The target is a phage-associated protein from Neisseriaceae, possibly a single domain of it. Its binding site is largely helical, and the binder is a 113-residue nanobody.

Target sequence: MHTFDLTWGLPHNGRTCRRAVLRPLTIGGELAAIAEIDELPPLADDAAASAQTERGVRETLIYWSHQISIEGVPPDVLTADYLMDNLVSEDYKQILGEMAILVKKSTAASDGHAPDETAAQAETGA

Starting nanobody: QVQLVESGGGLVQPGRSLRLSCAASGYIVGLYYTAWYRQAPGKQRELVASISIRGKTNYADSVKGRFTISRDNGKNTVYLQMNSLKPEDTAVYYCNVGGLFYWGQGTQVTVSS

Co-folded model of the target and the binder:
Amino acid sequence: MHTFDLTWGLPHNGRTCRRAVLRPLTIGGELAAIAEIDELPPLADDAAASAQTERGVRETLIYWSHQISIEGVPPDVLTADYLMDNLVSEDYKQILGEMAILVKKSTAASDGHAPDETAAQAETGA
Amino acid sequence: QVQLVESGGGLVQPGRSLRLSCAASGYIVGLYYTAWYRQAPGKQRELVASISIRGKTNYADSVKGRFTISRDNGKNTVYLQMNSLKPEDTAVYYCNVGGLFYWGQGTQVTVSS
């Protein structure tokens, strides 16, 4: 479990909701995300770059809708469509990084190591 | 902090190969849509190859059969293998993760005899 505040936040009932909780994706959440992705209209092999980008983002938001909760936003409101319409790009960027922190916590716990916040060290290994 | 570093570009003769790398820090590439774009001088940035969260690949017609996108989740890196390079492939190549405005600095690929 990983908790943080969104920079810009999400709107619900006239309020700006910022407190986010990230959880590991459950088996049920993963299967639901897969089913939702399977119901999306197929992309043509020659689809425009913008359509491919939108699909990539939509798939990400579908997975996130099953593992993010926002204080003040009911779970049934927190859908991929809601996120597409309301999550600003800076907060999307923030969640990408916070999700990596969640994964590092899980890996460190299983290995017995504390999470390392200095990801710049990893780039020298290339 | 999220960063992308492209590498592997260079000057090569037509018919040769290069492998581009995009090393990511501050996020996990295997969790997201990832794409390679290129931009030649005076042209719009164009999509070259993509790989979905579930591993489905897609290619621009101009590179099908010659380029292969892949990822190594253990190294948090996305690759573009470019075979049978042509002068028309000359461009700055950028990787994109998450499908939004995350772009690296780019790596120059120049194909000329």

Every structure and outcome here is predicted, and nothing rests on measured binding. Numbering runs sequentially along each chain, without an antibody scheme.

Initially, the nanobody's first binding loop, CDR1, rests Tyr32 against target Thr60, Trp64 and Leu96. CDR2 meets target Asp38, Gln52 and Tyr63, and CDR3 lies along target Ser89, Tyr92 and Lys93. All replacements are in the nanobody, and each mutant is built from and compared with the reference, the best design so far.

## Mutant 1

Is isoleucine 53 to phenylalanine worth synthesizing for tighter binding? No, it is predicted to bind far worse. Ile53 sits against target Glu59, Thr60 and Tyr63, whereas the mutant cannot be placed reliably. A rigid ring may fit poorly here.

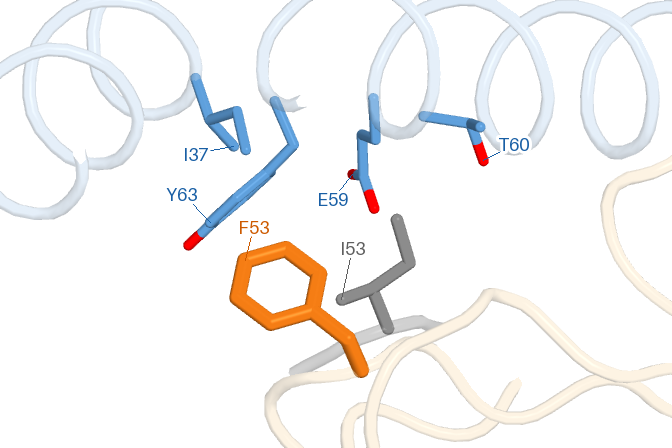
Isoleucine 53 to phenylalanine, old side chain gray and new orange, with target Glu59, Thr60 and Tyr63 in blue. Dashes in these pictures mark polar contacts in a single prediction; the description keeps to bonds found in a majority of the models.

## Mutant 2

Do arginine 54 to alanine and glycine 99 to proline leave the target bound more firmly? No, far less firmly, by prediction. Alanine cannot keep Arg54's salt bridge to target Asp38, and proline may distort CDR3. No dependable complex emerges, and either could be responsible.

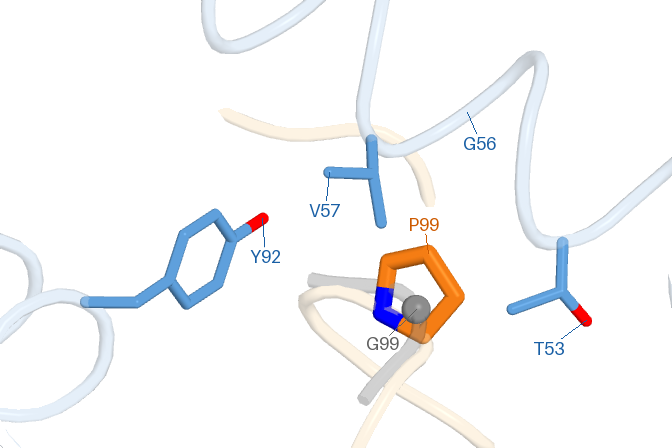
Glycine 99 to proline, with target Thr53 and Val57.

## Mutant 3

Is binding preserved, improved or reduced following arginine 54 to alanine and glycine 99 to tyrosine? Predicted binding is greatly reduced. The salt bridge is again forfeited, and a large ring replaces a glycine that only grazes target Thr53 and Val57. The new contacts are uncertain.

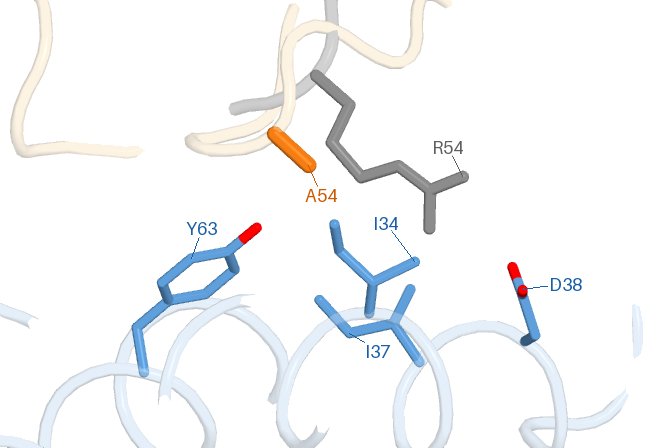
Arginine 54 to alanine, with target Ile37 and Asp38.

## Mutant 4

For tighter binding, is serine 50 to leucine worth making? No, expect far weaker binding. Ser50 hydrogen-bonds to target Gln52, and the mutant has no trustworthy placement. Losing the hydroxyl, adding bulk or both may explain this.

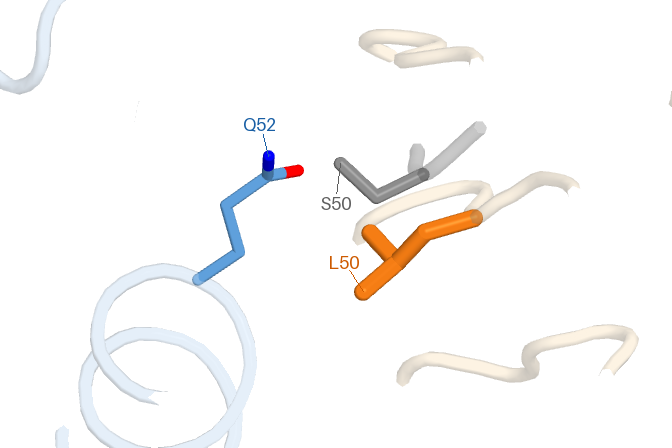
Serine 50 to leucine, with target Gln52.

## Mutant 5

Is the target held more firmly with tyrosine 33 to asparagine and arginine 54 to histidine? No, the predicted hold is weaker. Tyr33 covers target Gln52, Thr53 and Gly56. The new arrangement is unclear, but asparagine offers less surface, and mostly neutral histidine probably pairs poorly with target Asp38.

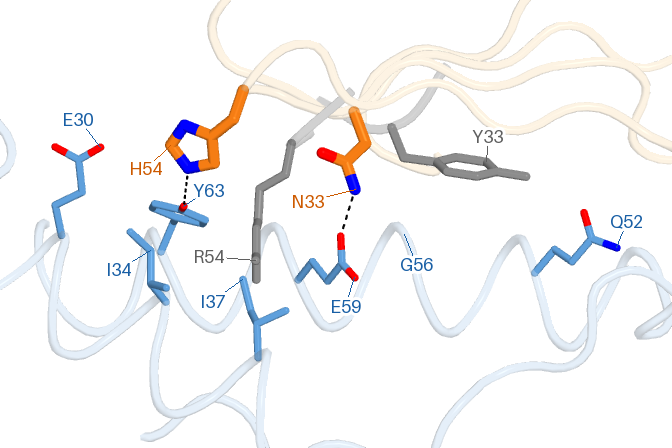
Tyrosine 33 to asparagine and arginine 54 to histidine, with target Ile37, Gln52 and Gly56.

## Mutant 6

Does isoleucine 53 to aspartate preserve, improve or reduce binding? It sharply reduces predicted binding. No reliable fit is found. Aspartate gives up isoleucine's nonpolar surface and may be repelled by target Glu59.

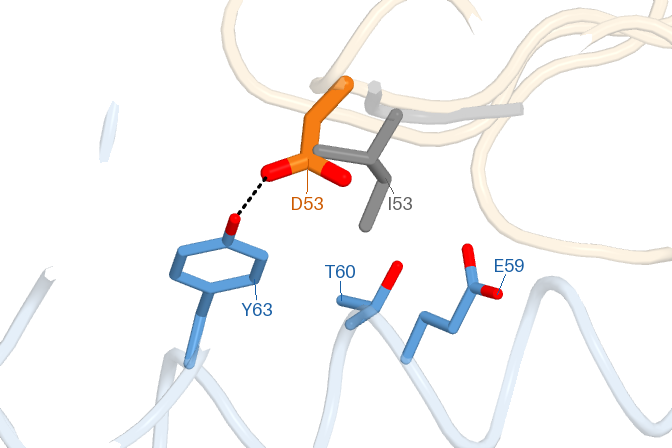
Isoleucine 53 to aspartate, with target Glu59, Thr60 and Tyr63.

## Mutant 7

Is asparagine 58 to arginine worth synthesizing? Likely yes, as predicted binding is far stronger. Asn58 only brushes target Asp45 and Gln52. The longer arginine lies against both and target Leu43, and hydrogen-bonds to the backbone of target Leu43 and Ala44, apparently anchoring CDR2 to that loop.

Nanobody Lys56 also gains a salt bridge to target Asp45, and nanobody Tyr33 a hydrogen bond to target Gln52. This mutant becomes the reference.

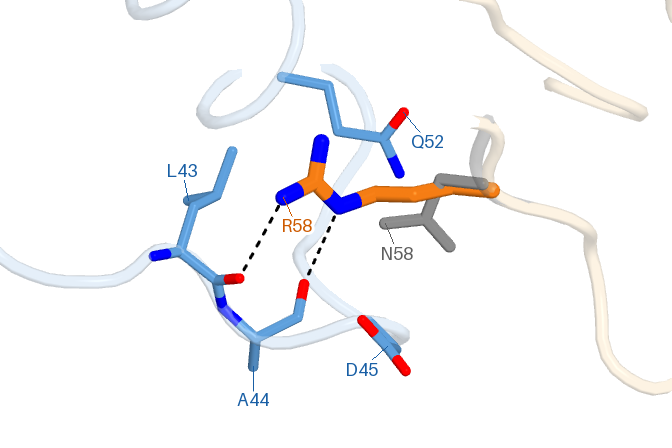
Asparagine 58 to arginine, with target Leu43, Ala44, Asp45 and Gln52.

## Mutant 8

Does tyrosine 32 to arginine give a firmer hold? No, the modelled hold is far weaker. Arginine abandons target Thr60, Trp64 and Leu96 and scarcely reaches target Tyr63. The nanobody shifts, losing its Tyr33 hydrogen bond. A charge probably suits this largely nonpolar patch poorly.

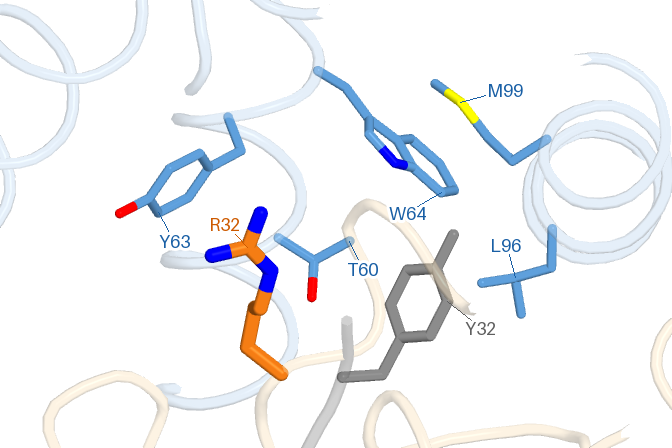
Tyrosine 32 to arginine, with target Thr60, Tyr63, Trp64 and Leu96.

## Mutant 9

How does binding fare following tyrosine 32 to histidine and glycine 99 to lysine? It is predicted to fall. In a shifted complex, His32 hydrogen-bonds to target Tyr92 but loses target Trp64, while Lys99 leans on target Thr53. New contacts need not repay lost ones.

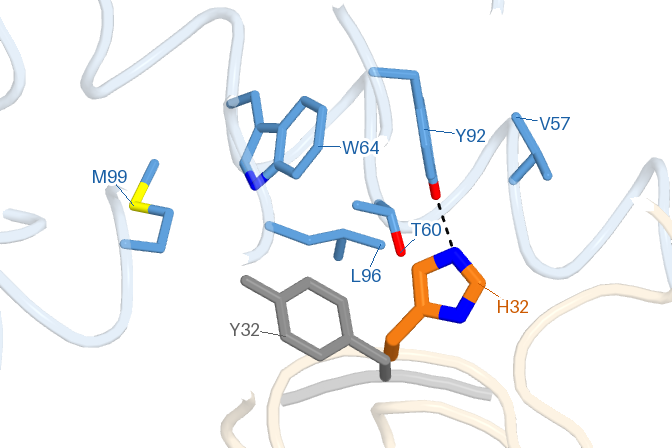
Tyrosine 32 to histidine, with target Trp64, Tyr92 and Leu96.

## Mutant 10

Is glycine 99 to lysine worth making alone? No, it is expected to bind far worse. The complex cannot be modelled with confidence, perhaps because a long, charged chain crowds target Thr53 and Val57. Lysine could therefore account for the previous mutant's loss too.

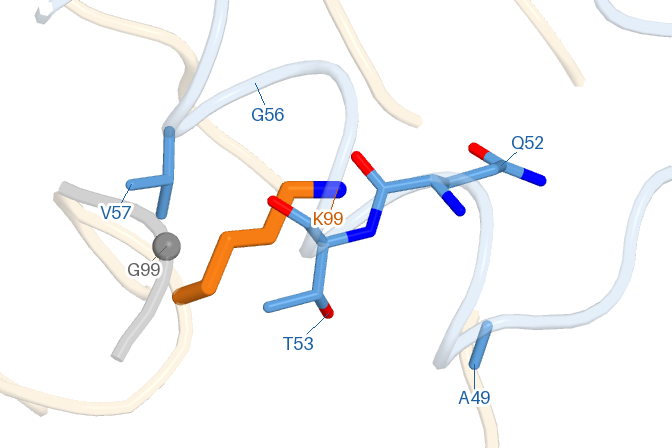
Glycine 99 to lysine, with target Thr53 and Val57.

## Mutant 11

Do tyrosine 32 to phenylalanine and glycine 99 to threonine tighten the grip? No, the computed grip is far looser. The nanobody moves, and Phe32 keeps target Leu96 but loses target Thr60 and Trp64. Thr99 meets target Val57. The missing hydroxyl and the added bulk cannot be judged separately.

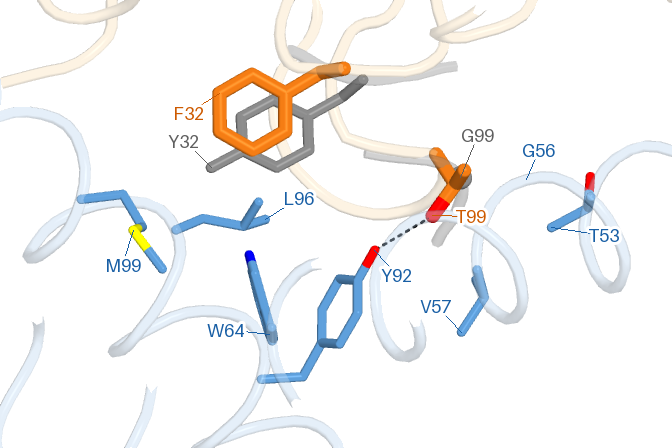
Tyrosine 32 to phenylalanine and glycine 99 to threonine, with target Val57, Trp64 and Leu96.

## Mutant 12

Is binding preserved, improved or reduced after tyrosine 32 to tryptophan? Greatly reduced, the prediction says. Tryptophan keeps tyrosine's partners and adds target Met99, but the nanobody shifts, perhaps to accommodate it. Its hydrogen bonds from Tyr33 to target Gln52 and from Arg58 to target Ala44 disappear. Like charges also approach: nanobody Arg58 nears target Arg55, and nanobody Asp61 nears target Asp46.

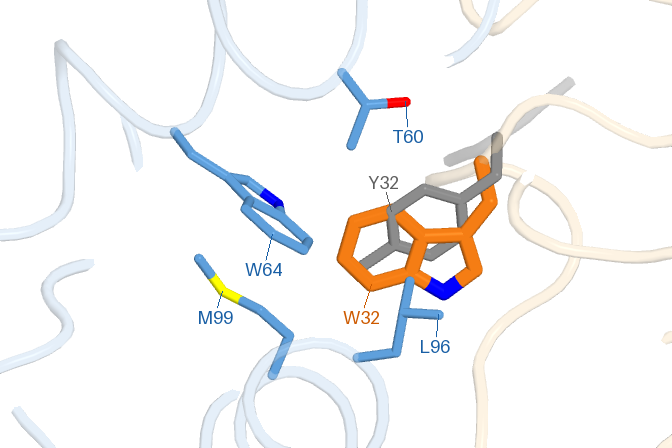
Tyrosine 32 to tryptophan, with target Trp64, Leu96 and Met99.

## Mutant 13

Is glycine 26 to aspartate with glycine 99 to alanine worth synthesizing? Likely yes, as predicted binding improves. Gly26 hardly meets the target, whereas Asp26 rests on target Ala100 and forms a salt bridge with target Lys104. Ala99 touches as lightly as glycine does.

The nanobody resettles, bringing its Tyr27 onto target Val103 and Lys104 and its Phe101 onto target Leu96. The contacts point toward aspartate, but neither replacement is tested alone. Both enter the reference.

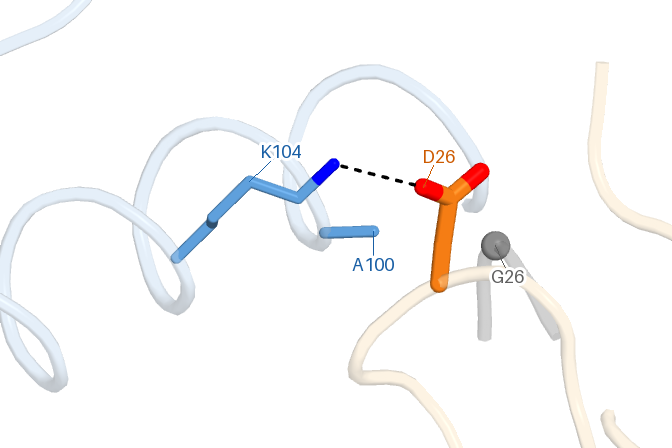
Glycine 26 to aspartate, with target Ala100 and Lys104.

## Mutant 14

Do tyrosine 27 to phenylalanine and tyrosine 33 to aspartate leave the target bound more firmly? No, less firmly in the model. Ring 27 moves from target Val103 and Lys104 to target Leu96. Asp33 retains target Gly56 but loses the packing and hydrogen bond with target Gln52, a plausible cost, though either replacement may contribute.

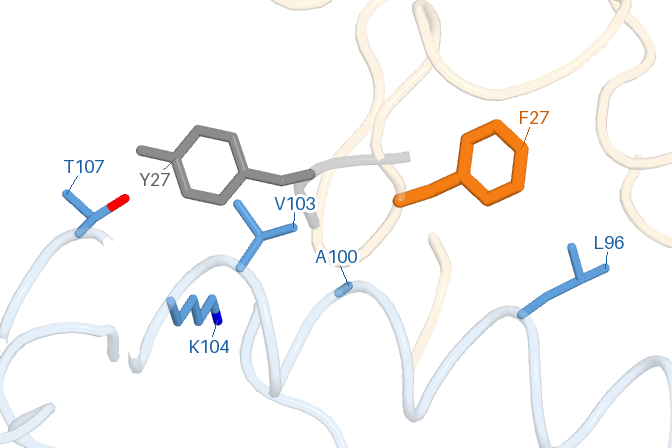
Tyrosine 27 to phenylalanine, with target Leu96, Val103 and Lys104.

## Mutant 15

Does leucine 31 to isoleucine preserve, improve or reduce binding? Predicted binding is roughly preserved, and the reference stays. Isoleucine loses leucine's contact with target Val103, and nanobody Tyr27 leaves target Lys104, suggesting that neither contact is essential.

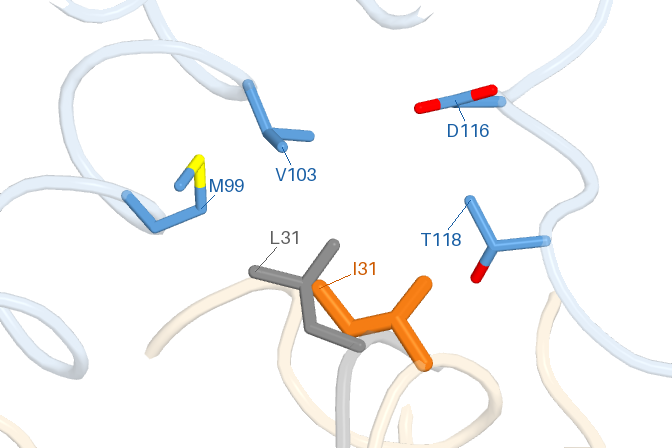
Leucine 31 to isoleucine, with target Met99 and Val103.

## Mutant 16

Is isoleucine 28 to serine with leucine 31 to tyrosine worth making? No, expect weaker binding. Ile28 skims target Leu96 and Ala100, while serine only grazes target Val103 and Tyr31 finds no steady partner. Nanobody Tyr27 and Phe101 slip off target Lys104 and Leu96, respectively. Reduced nonpolar packing may explain the loss.

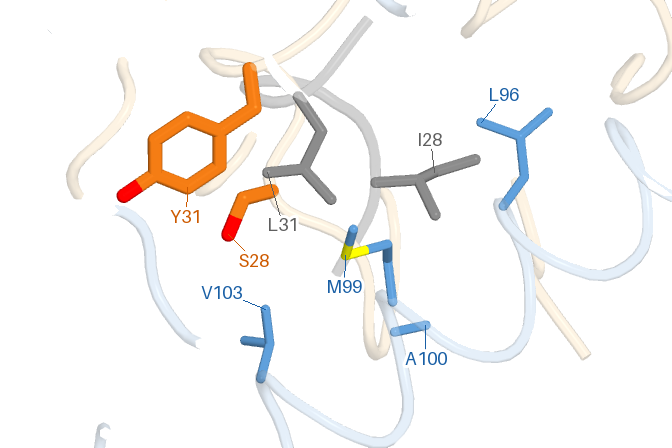
Isoleucine 28 to serine and leucine 31 to tyrosine, with target Leu96, Ala100 and Val103.

## Mutant 17

Does isoleucine 53 to arginine leave the target bound more firmly? Yes, more firmly by prediction, and it becomes the reference. Arginine keeps only target Tyr63 among isoleucine's partners. The nanobody shifts, returning its Tyr27 to target Leu96 and its Ile28 to target Val103.

These contacts do not explain the gain. A flexible, positive chain may suit the neighborhood of target Glu59 better than phenylalanine or aspartate does, although no salt bridge appears.

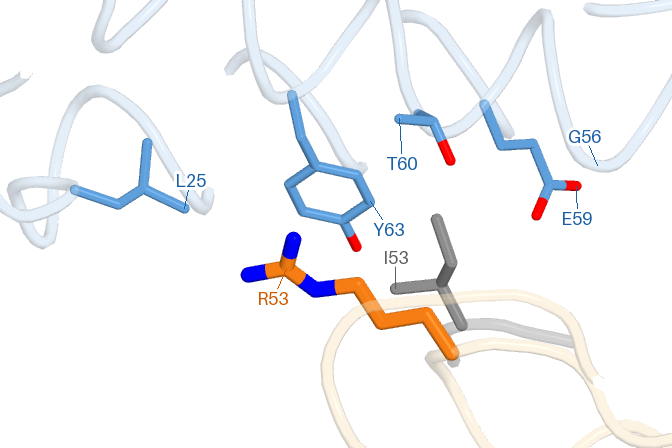
Isoleucine 53 to arginine, with target Glu59, Thr60 and Tyr63.

## The resulting design

The best design is mutant 17, predicted to bind far better than the start. It combines glycine 26 to aspartate, isoleucine 53 to arginine, asparagine 58 to arginine and glycine 99 to alanine.

Final nanobody: QVQLVESGGGLVQPGRSLRLSCAASDYIVGLYYTAWYRQAPGKQRELVASISRRGKTRYADSVKGRFTISRDNGKNTVYLQMNSLKPEDTAVYYCNVGALFYWGQGTQVTVSS

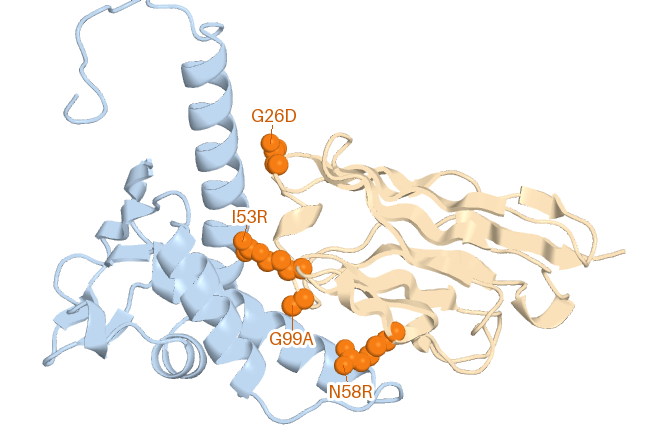
The final complex, with the target pale blue, the nanobody pale orange and side chains differing from the start as orange spheres.

## What this target wants

The predictions favor a positively charged CDR2. Nanobody Arg58 gives the largest gain, reaching the target loop at Leu43 to Asp45. The nanobody's Arg54 and Lys56 pair with target Asp38 and Asp45, and its Arg53 rests on target Tyr63.

They also favor keeping nanobody Ser50 and Tyr33 as hydrogen-bond partners for target Gln52, and tyrosine at nanobody position 32 against target Thr60, Trp64 and Leu96. Nanobody Tyr27, Ile28, Phe101 and Tyr102 supply aromatic and nonpolar cover from target Ser89 to Val103. Nanobody Asp26 is favored together with Ala99, although its salt bridge is not among the final contacts.

On the nanobody, the predictions argue against phenylalanine or aspartate at 53, leucine at 50, and arginine or tryptophan at 32. Position 99 seems best kept as small as glycine or alanine, though only lysine is tested there alone.